# Reading a minibinder's interface with Meloidogyne Hsp70

The surface in question belongs to heat shock protein 70, a chaperone from the root-knot nematode Meloidogyne. Its helices present hydrophobic side chains among glutamines and lysines, and a 79-residue minibinder lays two helices against them.

Target sequence: DAEKFAEEDKRVKETVTLRNELESHAYQLKNQIDNKEKLGGKLSDDDKKTIETSVDQVISWLDANREATVEELEARKKDFESKVQPIITKLYAAGGGPPPPGYDGGAGGPPPSGGEEKDEL

Starting binder: SEEDEAIDAELERVLRAIMRELMEAIRELERLMRRGGSPEEIEEALEDVLIFLTLFIWKLDELRRRRRRRRRRRRRRRQ

This is the structural model for those sequences.
Amino acid sequence: DAEKFAEEDKRVKETVTLRNELESHAYQLKNQIDNKEKLGGKLSDDDKKTIETSVDQVISWLDANREATVEELEARKKDFESKVQPIITKLYAAGGGPPPPGYDGGAGGPPPSGGEEKDEL
Amino acid sequence: SEEDEAIDAELERVLRAIMRELMEAIRELERLMRRGGSPEEIEEALEDVLIFLTLFIWKLDELRRRRRRRRRRRRRRRQ
Repeated sequence: DAEKFAEEDKRVKETVTLRNELESHAYQLKNQIDNKEKLGGKLSDDDKKTIETSVDQVISWLDANREATVEELEARKKDFESKVQPIITKLYAAGGGPPPPGYDGGAGGPPPSGGEEKDEL
Repeated sequence: SEEDEAIDAELERVLRAIMRELMEAIRELERLMRRGGSPEEIEEALEDVLIFLTLFIWKLDELRRRRRRRRRRRRRRRQ
């Protein structure tokens, strides 16, 4: 019985931890993209909108699912990460991030397209 | 494979770039603490440290997952 209660207590602590982490990460990222002196000044408008939408969806989901299980929280966390990660990779793979807002002279067109995209990841 | 190695190299470059951001955030936090920044400024700098650490961990986990999957694929194909 003591081992069973300890197991239940561990799961409750895990859910509280996961909820706090996911909520904190979402708000921290939103603060970054809302500030032009931070990531907000380095990301395209489309990428910022994608992140904002993902943040809003996570926060709304957490508020609507206060009794979510560890498994549901981990799945939602992974979904949030999967939407943010490609944007972060794109930002830093070019060696410094997107052009600053309002910079016209160095802005290139969109990335080359017309080929098939790989479905890895 | 060559494609896998290129992707890993890109992820490592991204990790280094995020590390630079993290180190810069830490330096700014240290500067504010040394010069007596406002509590609000210090809290903002700490939040920057925390988010870049998070992004670094996410990317590191991605690289580790890709390397594990690649090893399992190689073992299955050889056997």

Nothing here is measured: every structure and every effect on binding is a computed prediction. Each variant makes substitutions in the binder and is compared with the best design so far.

## The rim near the target's Gln85

Is the variant with p.Glu3Gln and p.Glu62Lys a stronger binder?

Result: No, it is predicted to be far weaker. On the binder's first helix, Glu3 forms a salt bridge with target Lys118; on the second, Glu62 only grazes target Gln85. Both negative charges go and the variant has no reliable placement, so neither substitution can be singled out.

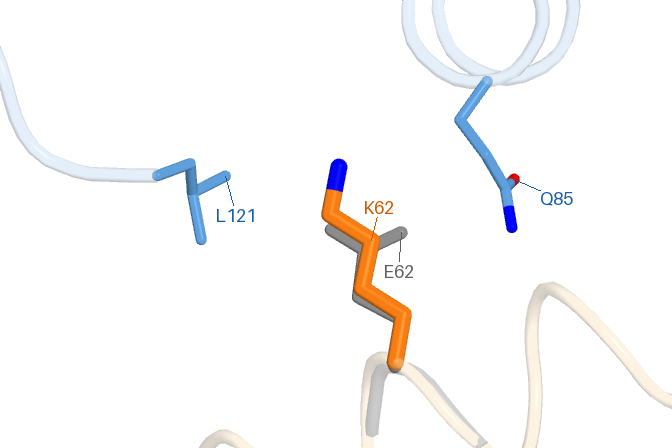
Here p.Glu62Lys is overlaid on the earlier pose, old side chain gray and new orange, with target Gln85 and Leu121 in blue. Here and below, any dashes link polar atoms that lie close in one sampled model; only those that persist from model to model count as bonds in the text.

If we make p.Glu62Leu, do we lose affinity?

Result: Yes, predicted affinity falls steeply. With leucine, the binder finds no convincing position. This rim may prefer an acidic side chain, but the glutamate's glancing contact with target Gln85 does not explain so large a loss.

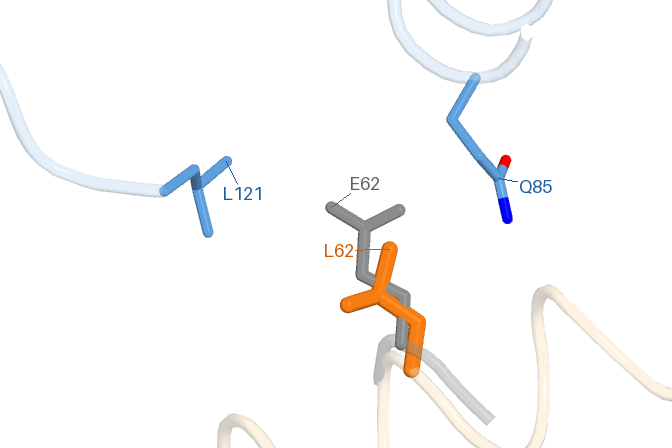
The p.Glu62Leu substitution is overlaid on the earlier pose near target Gln85 and Leu121.

Does p.Arg69Gly do anything to binding at all?

Result: Not really, it is about neutral in the model. This far along the second helix, neither arginine nor glycine keeps contact with the target. We stay with the starting design.

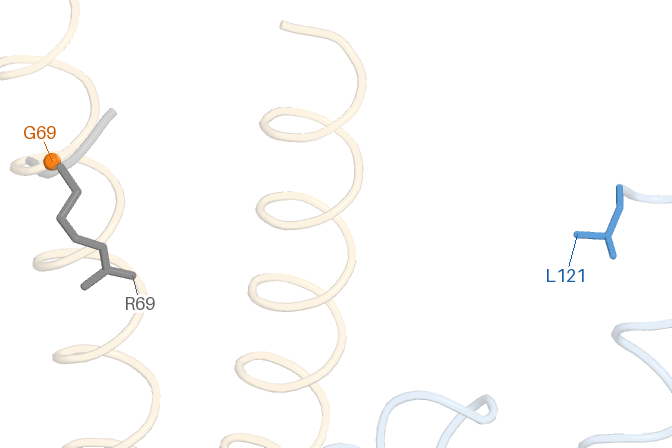
The p.Arg69Gly site appears with target Leu121.

## The helical face and its flanking lysines

Quick check on p.Leu55Ile with p.Trp58Tyr: gain, loss, or wash?

Result: A large predicted loss. Binder Leu55 rests on target Ile88, while Trp58 spreads over the target's Phe80, Glu81, Val84 and Gln85 and hydrogen-bonds there. The variant's placement is uncertain. A smaller ring may cover too little, or isoleucine's branch near the backbone may fit poorly.

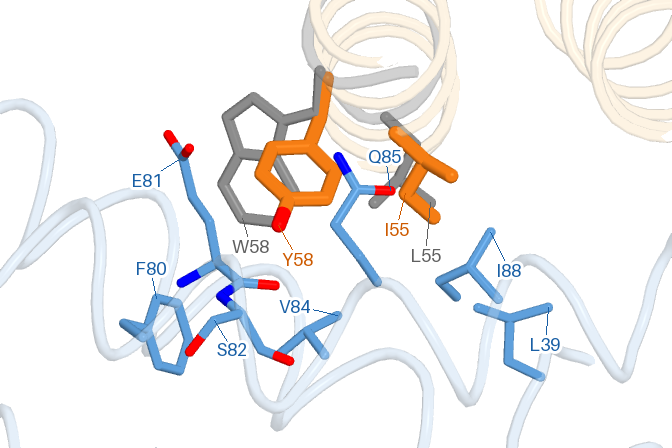
Both p.Leu55Ile and p.Trp58Tyr are overlaid on the earlier pose by target Phe80, Glu81, Val84 and Ile88.

Do p.Asp48Asn and p.Lys59Asp make a stronger binder?

Result: No, a weaker one is predicted, with no dependable pose. Binder Asp48 pairs with target Lys38 and hydrogen-bonds to Gln32; binder Lys59 hydrogen-bonds to target Gln85 and Thr89. Asparagine lacks the charge and aspartate lacks lysine's reach, so either could be responsible.

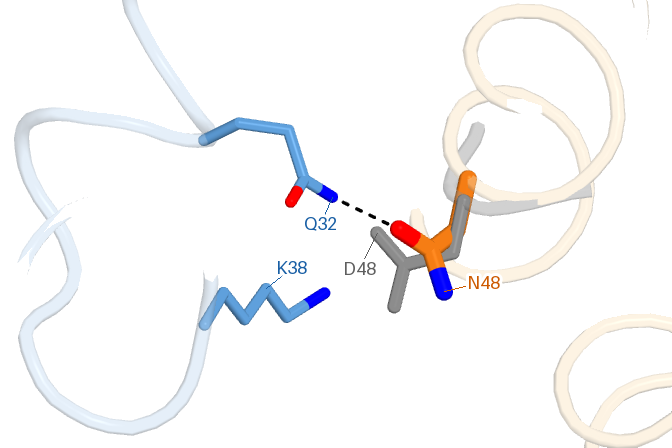
The p.Asp48Asn substitution appears with target Gln32 and Lys38.

If we make p.Val14Ile and p.Glu21Gln, do we lose affinity?

Result: Yes, computed affinity drops sharply. On the first helix, Val14 nestles against target Thr89, Tyr92 and Ala93, while Glu21 bonds to the target's Lys42 and Tyr92. Extra bulk or lost charge might explain why the variant fails to settle.

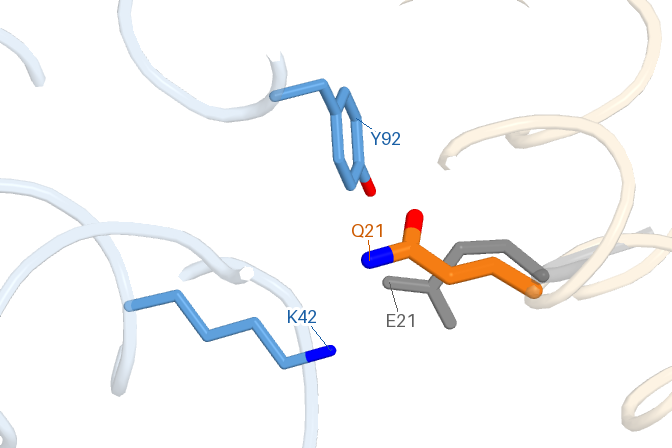
Here p.Glu21Gln is overlaid on the earlier pose beside target Lys42 and Tyr92.

Does p.Asp4Leu with p.Asp48Asn do anything to binding?

Result: Yes, it greatly weakens modelled binding and leaves the pose unresolved. Binder Asp4 has no lasting target contact, so suspicion falls on Asp48 and its salt bridge to target Lys38. Still, an aspartate near a helix's start can also stabilize that helix.

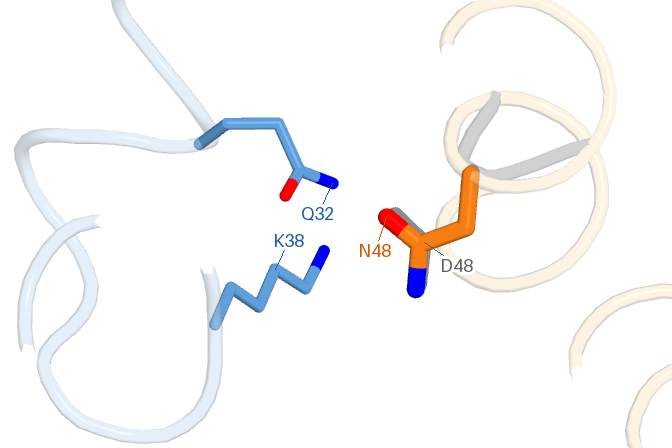
The earlier pose carries an overlay of p.Asp48Asn near target Gln32 and Lys38.

Now p.Lys59Leu with p.Arg66Tyr: gain, loss, or wash?

Result: A heavy predicted loss, with no trustworthy placement. Leucine cannot make the hydrogen bonds that Lys59 offers target Gln85 and Thr89. That seems the likelier cause, since binder Arg66 has no regular partner in the starting complex.

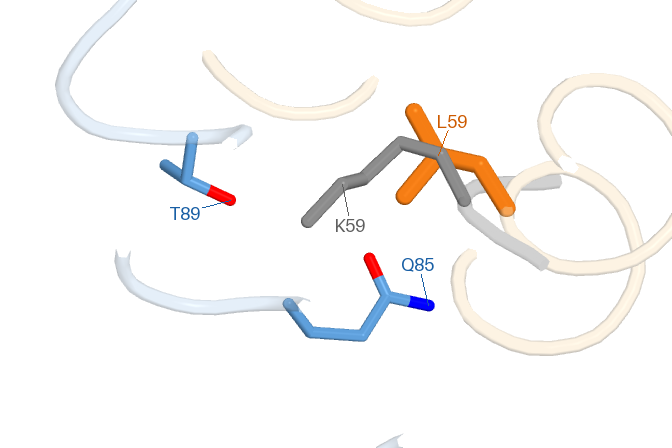
Here p.Lys59Leu is overlaid on the earlier pose by target Gln85 and Thr89.

Is the variant with p.Glu21Arg and p.Glu44Lys a stronger binder?

Result: No, it is expected to be much weaker. Binder Glu21 and Glu44 form salt bridges with target Lys42 and Lys38, respectively. Reversing both charges plausibly turns attraction into repulsion, though the new complex is too uncertain to show it.

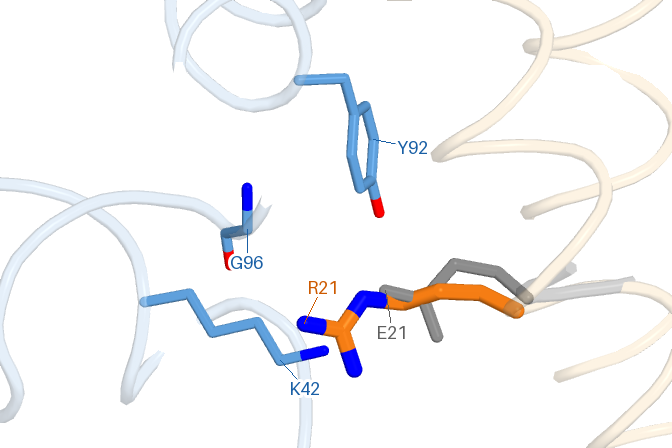
The p.Glu21Arg substitution is overlaid on the earlier pose near target Lys42, Tyr92 and Gly96.

If we make p.Ile18Leu and p.Glu21Asp, do we lose affinity?

Result: No, we gain predicted affinity. Where Ile18 touches only target Tyr92, Leu18 also reaches Ile88. The shorter Asp21 keeps its packing and hydrogen bond with target Tyr92 but gives up the salt bridge to Lys42. Better hydrophobic packing may outweigh that loss, though neither substitution is tested alone. Both carry forward into the best design so far.

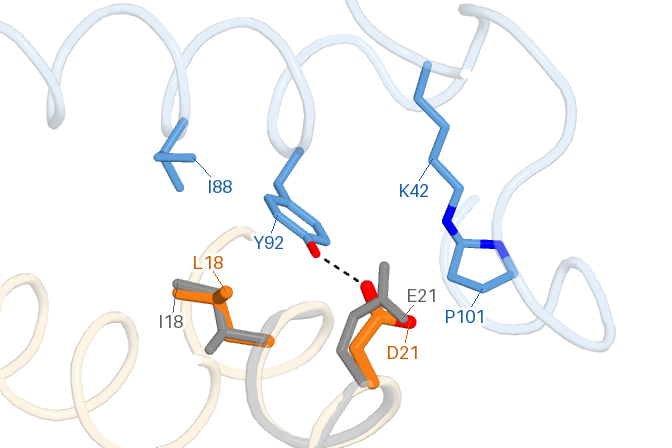
Both p.Ile18Leu and p.Glu21Asp appear with target Lys42, Ile88 and Tyr92, the old binder overlaid on the new pose.

## Around the target's Leu29 and Phe80

Does p.Glu44Leu with p.Ile51Gln change binding at all?

Result: Yes, predicted binding is far weaker, with no clear pose. Leucine cannot replace Glu44's salt bridge to target Lys38, and glutamine puts a polar group where Ile51 lies against target Gln28, Leu29 and Gln32. Both could be costly.

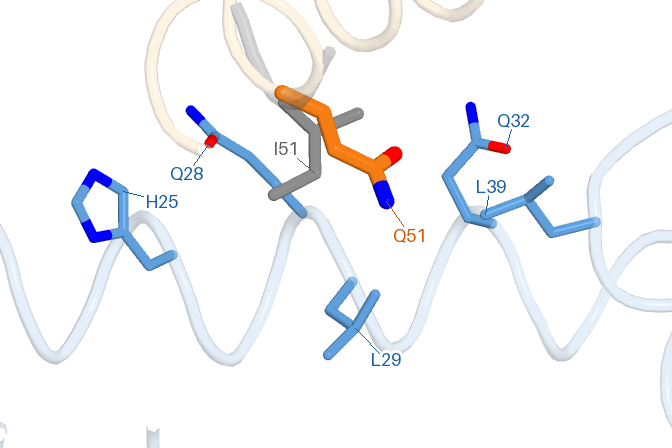
Here p.Ile51Gln is overlaid on the earlier pose among target Gln28, Leu29 and Gln32.

Quick check on p.Ile51Phe: gain, loss, or wash?

Result: A predicted loss. The ring keeps isoleucine's partners and adds target Leu39, but the binder shifts. Its Phe52 leaves target Gln32 and Leu39, and its Glu47 loses a hydrogen bond to target Gln28, although Trp58 gains target His25. The larger side chain seems to win contact at its neighbors' expense.

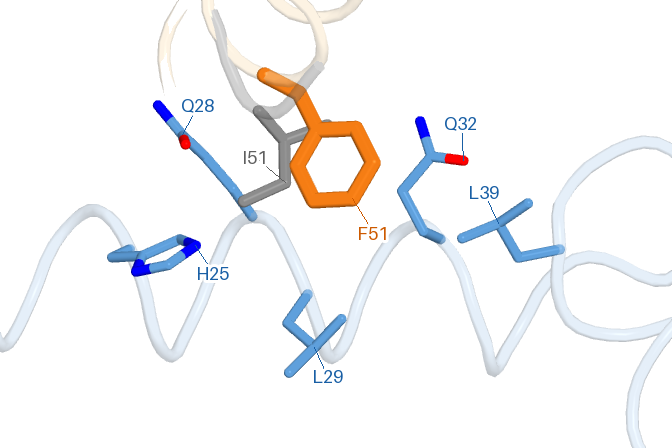
The p.Ile51Phe substitution appears among target Gln28, Leu29, Gln32 and Leu39.

Is the p.Trp58Leu variant a stronger binder?

Result: No, it is modelled as far weaker and cannot be placed reliably. Leucine is hydrophobic, but probably too small to cover target Phe80, Glu81, Val84 and Gln85 as tryptophan does. The earlier tyrosine variant fits that reading too.

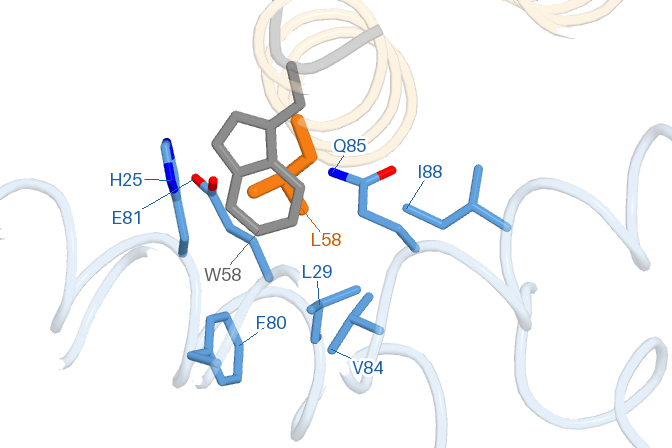
The p.Trp58Leu substitution appears with target Phe80, Glu81, Val84 and Gln85.

If we make p.Asp48Asn and p.Ile51Leu, do we lose affinity?

Result: Yes, predicted affinity plunges and the pose becomes doubtful. The charge facing target Lys38 disappears, and the side chain against target Leu29 changes shape. Every variant containing p.Asp48Asn fares badly, which suggests that the charge matters, but each carries a second substitution.

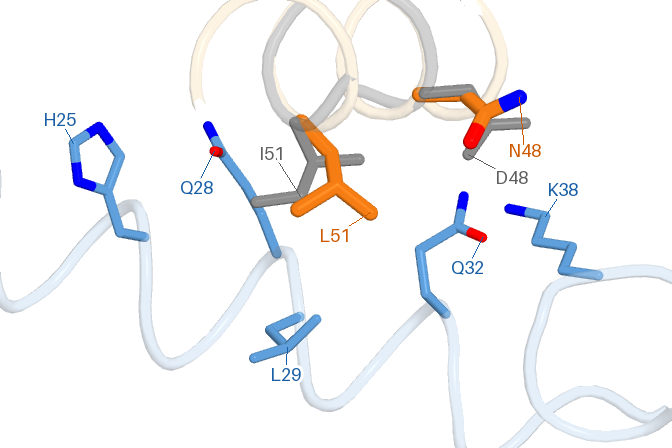
Both p.Asp48Asn and p.Ile51Leu are overlaid on the earlier pose near target Leu29, Gln32 and Lys38.

## Around the target's Tyr92, Leu39 and Ala93

Does p.Arg16Glu with p.Leu18Ile do anything to binding?

Result: Yes, it weakens computed binding. Restored to isoleucine, position 18 keeps target Tyr92 but loses Ile88. Binder Phe52 also leaves target Gln32, while Lys59 gains a hydrogen bond to the backbone of target Gln85. Position 16 has no steady target contact either way, which points to leucine's value at 18, although the charge reversal could contribute.

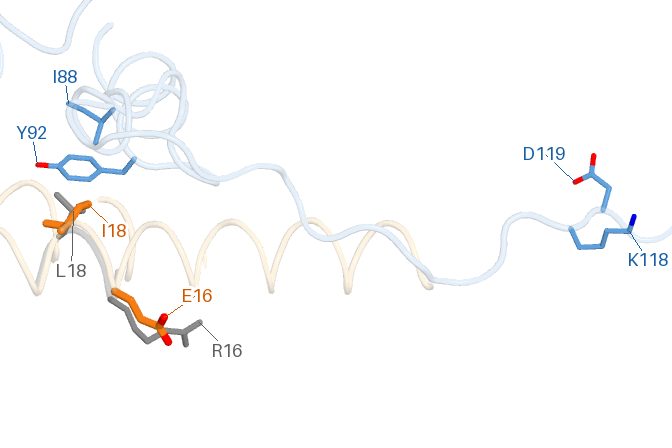
Both p.Arg16Glu and p.Leu18Ile appear with target Ile88, Tyr92, Lys118 and Asp119.

Take p.Ile51Phe with p.Phe52Leu: gain, loss, or wash?

Result: A modelled loss. Phe51 trades target Gln28 for Leu39, while Leu52 gives up target Gln32 and Leu39 and merely brushes Tyr92. The binder shifts: its Thr54 switches hydrogen bonds from target His25 to Gln28, its Glu47 and Glu10 lose their partners, and its Trp58 gains target His25. A smaller neighbor evidently does not rescue Phe51.

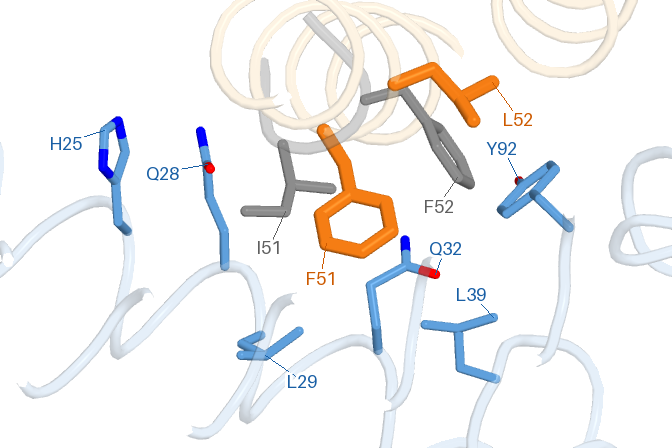
Both p.Ile51Phe and p.Phe52Leu appear among target Leu29, Gln32, Leu39 and Tyr92.

Is the p.Glu10Tyr variant a stronger binder?

Result: Yes, it is predicted to be far stronger. Glu10 touches only target Ala93, whereas tyrosine adds Thr89 and the target's loop residues Pro99, Pro100 and Tyr103. The pose shifts, bringing binder Ala6 and Ile7 against target Pro100, and Ile7 against Tyr103 too. Aromatic rings pack well on prolines, so tyrosine plausibly draws this loop into the interface. The substitution is kept.

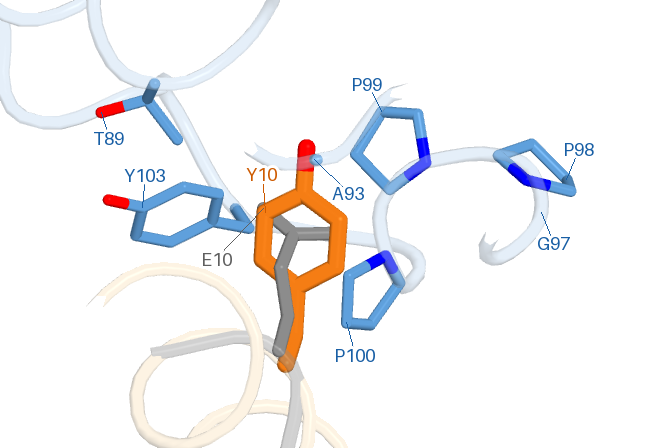
Here p.Glu10Tyr appears with target Thr89, Ala93, Pro99, Pro100 and Tyr103, the old binder overlaid on the new pose.

## The whole interface

The best design overall carries p.Glu10Tyr, p.Ile18Leu and p.Glu21Asp. It is predicted to bind far better than the start, with a confidently modelled interface.

Final binder: SEEDEAIDAYLERVLRALMRDLMEAIRELERLMRRGGSPEEIEEALEDVLIFLTLFIWKLDELRRRRRRRRRRRRRRRQ

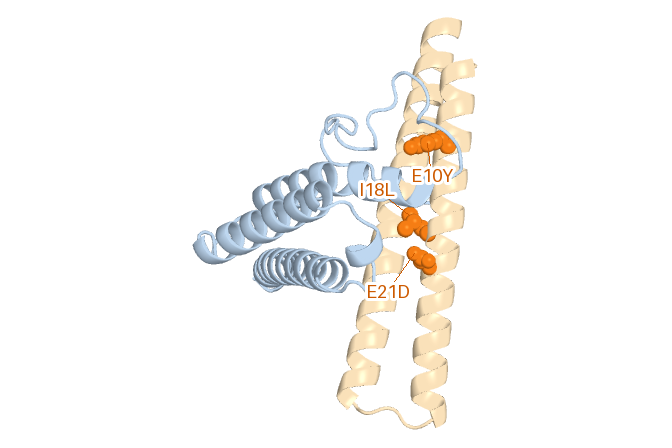
The final complex shows the target in pale blue and the binder in pale orange, with substituted side chains as orange spheres.

So what does this target want? On the binder's first helix, the predictions favor tyrosine at 10 against the target's proline-rich loop, and Val14, Leu18 and Asp21 around target Tyr92. The last two are supported as a pair, and together they do without the salt bridge to target Lys42.

On the second helix, they favor the broad ring of Trp58 and a compact, hydrophobic Ile51 beside Phe52. Paired substitutions suggest keeping Leu55 on target Ile88, acids at 44 and 48 facing target Lys38, and Lys59 as a hydrogen-bond donor. Glu62 is also worth keeping, and in the final complex it hydrogen-bonds to target Tyr103.

The predictions argue against shrinking binder position 58, putting phenylalanine at 51 or leucine at 62, and setting positive charges opposite the target's lysines.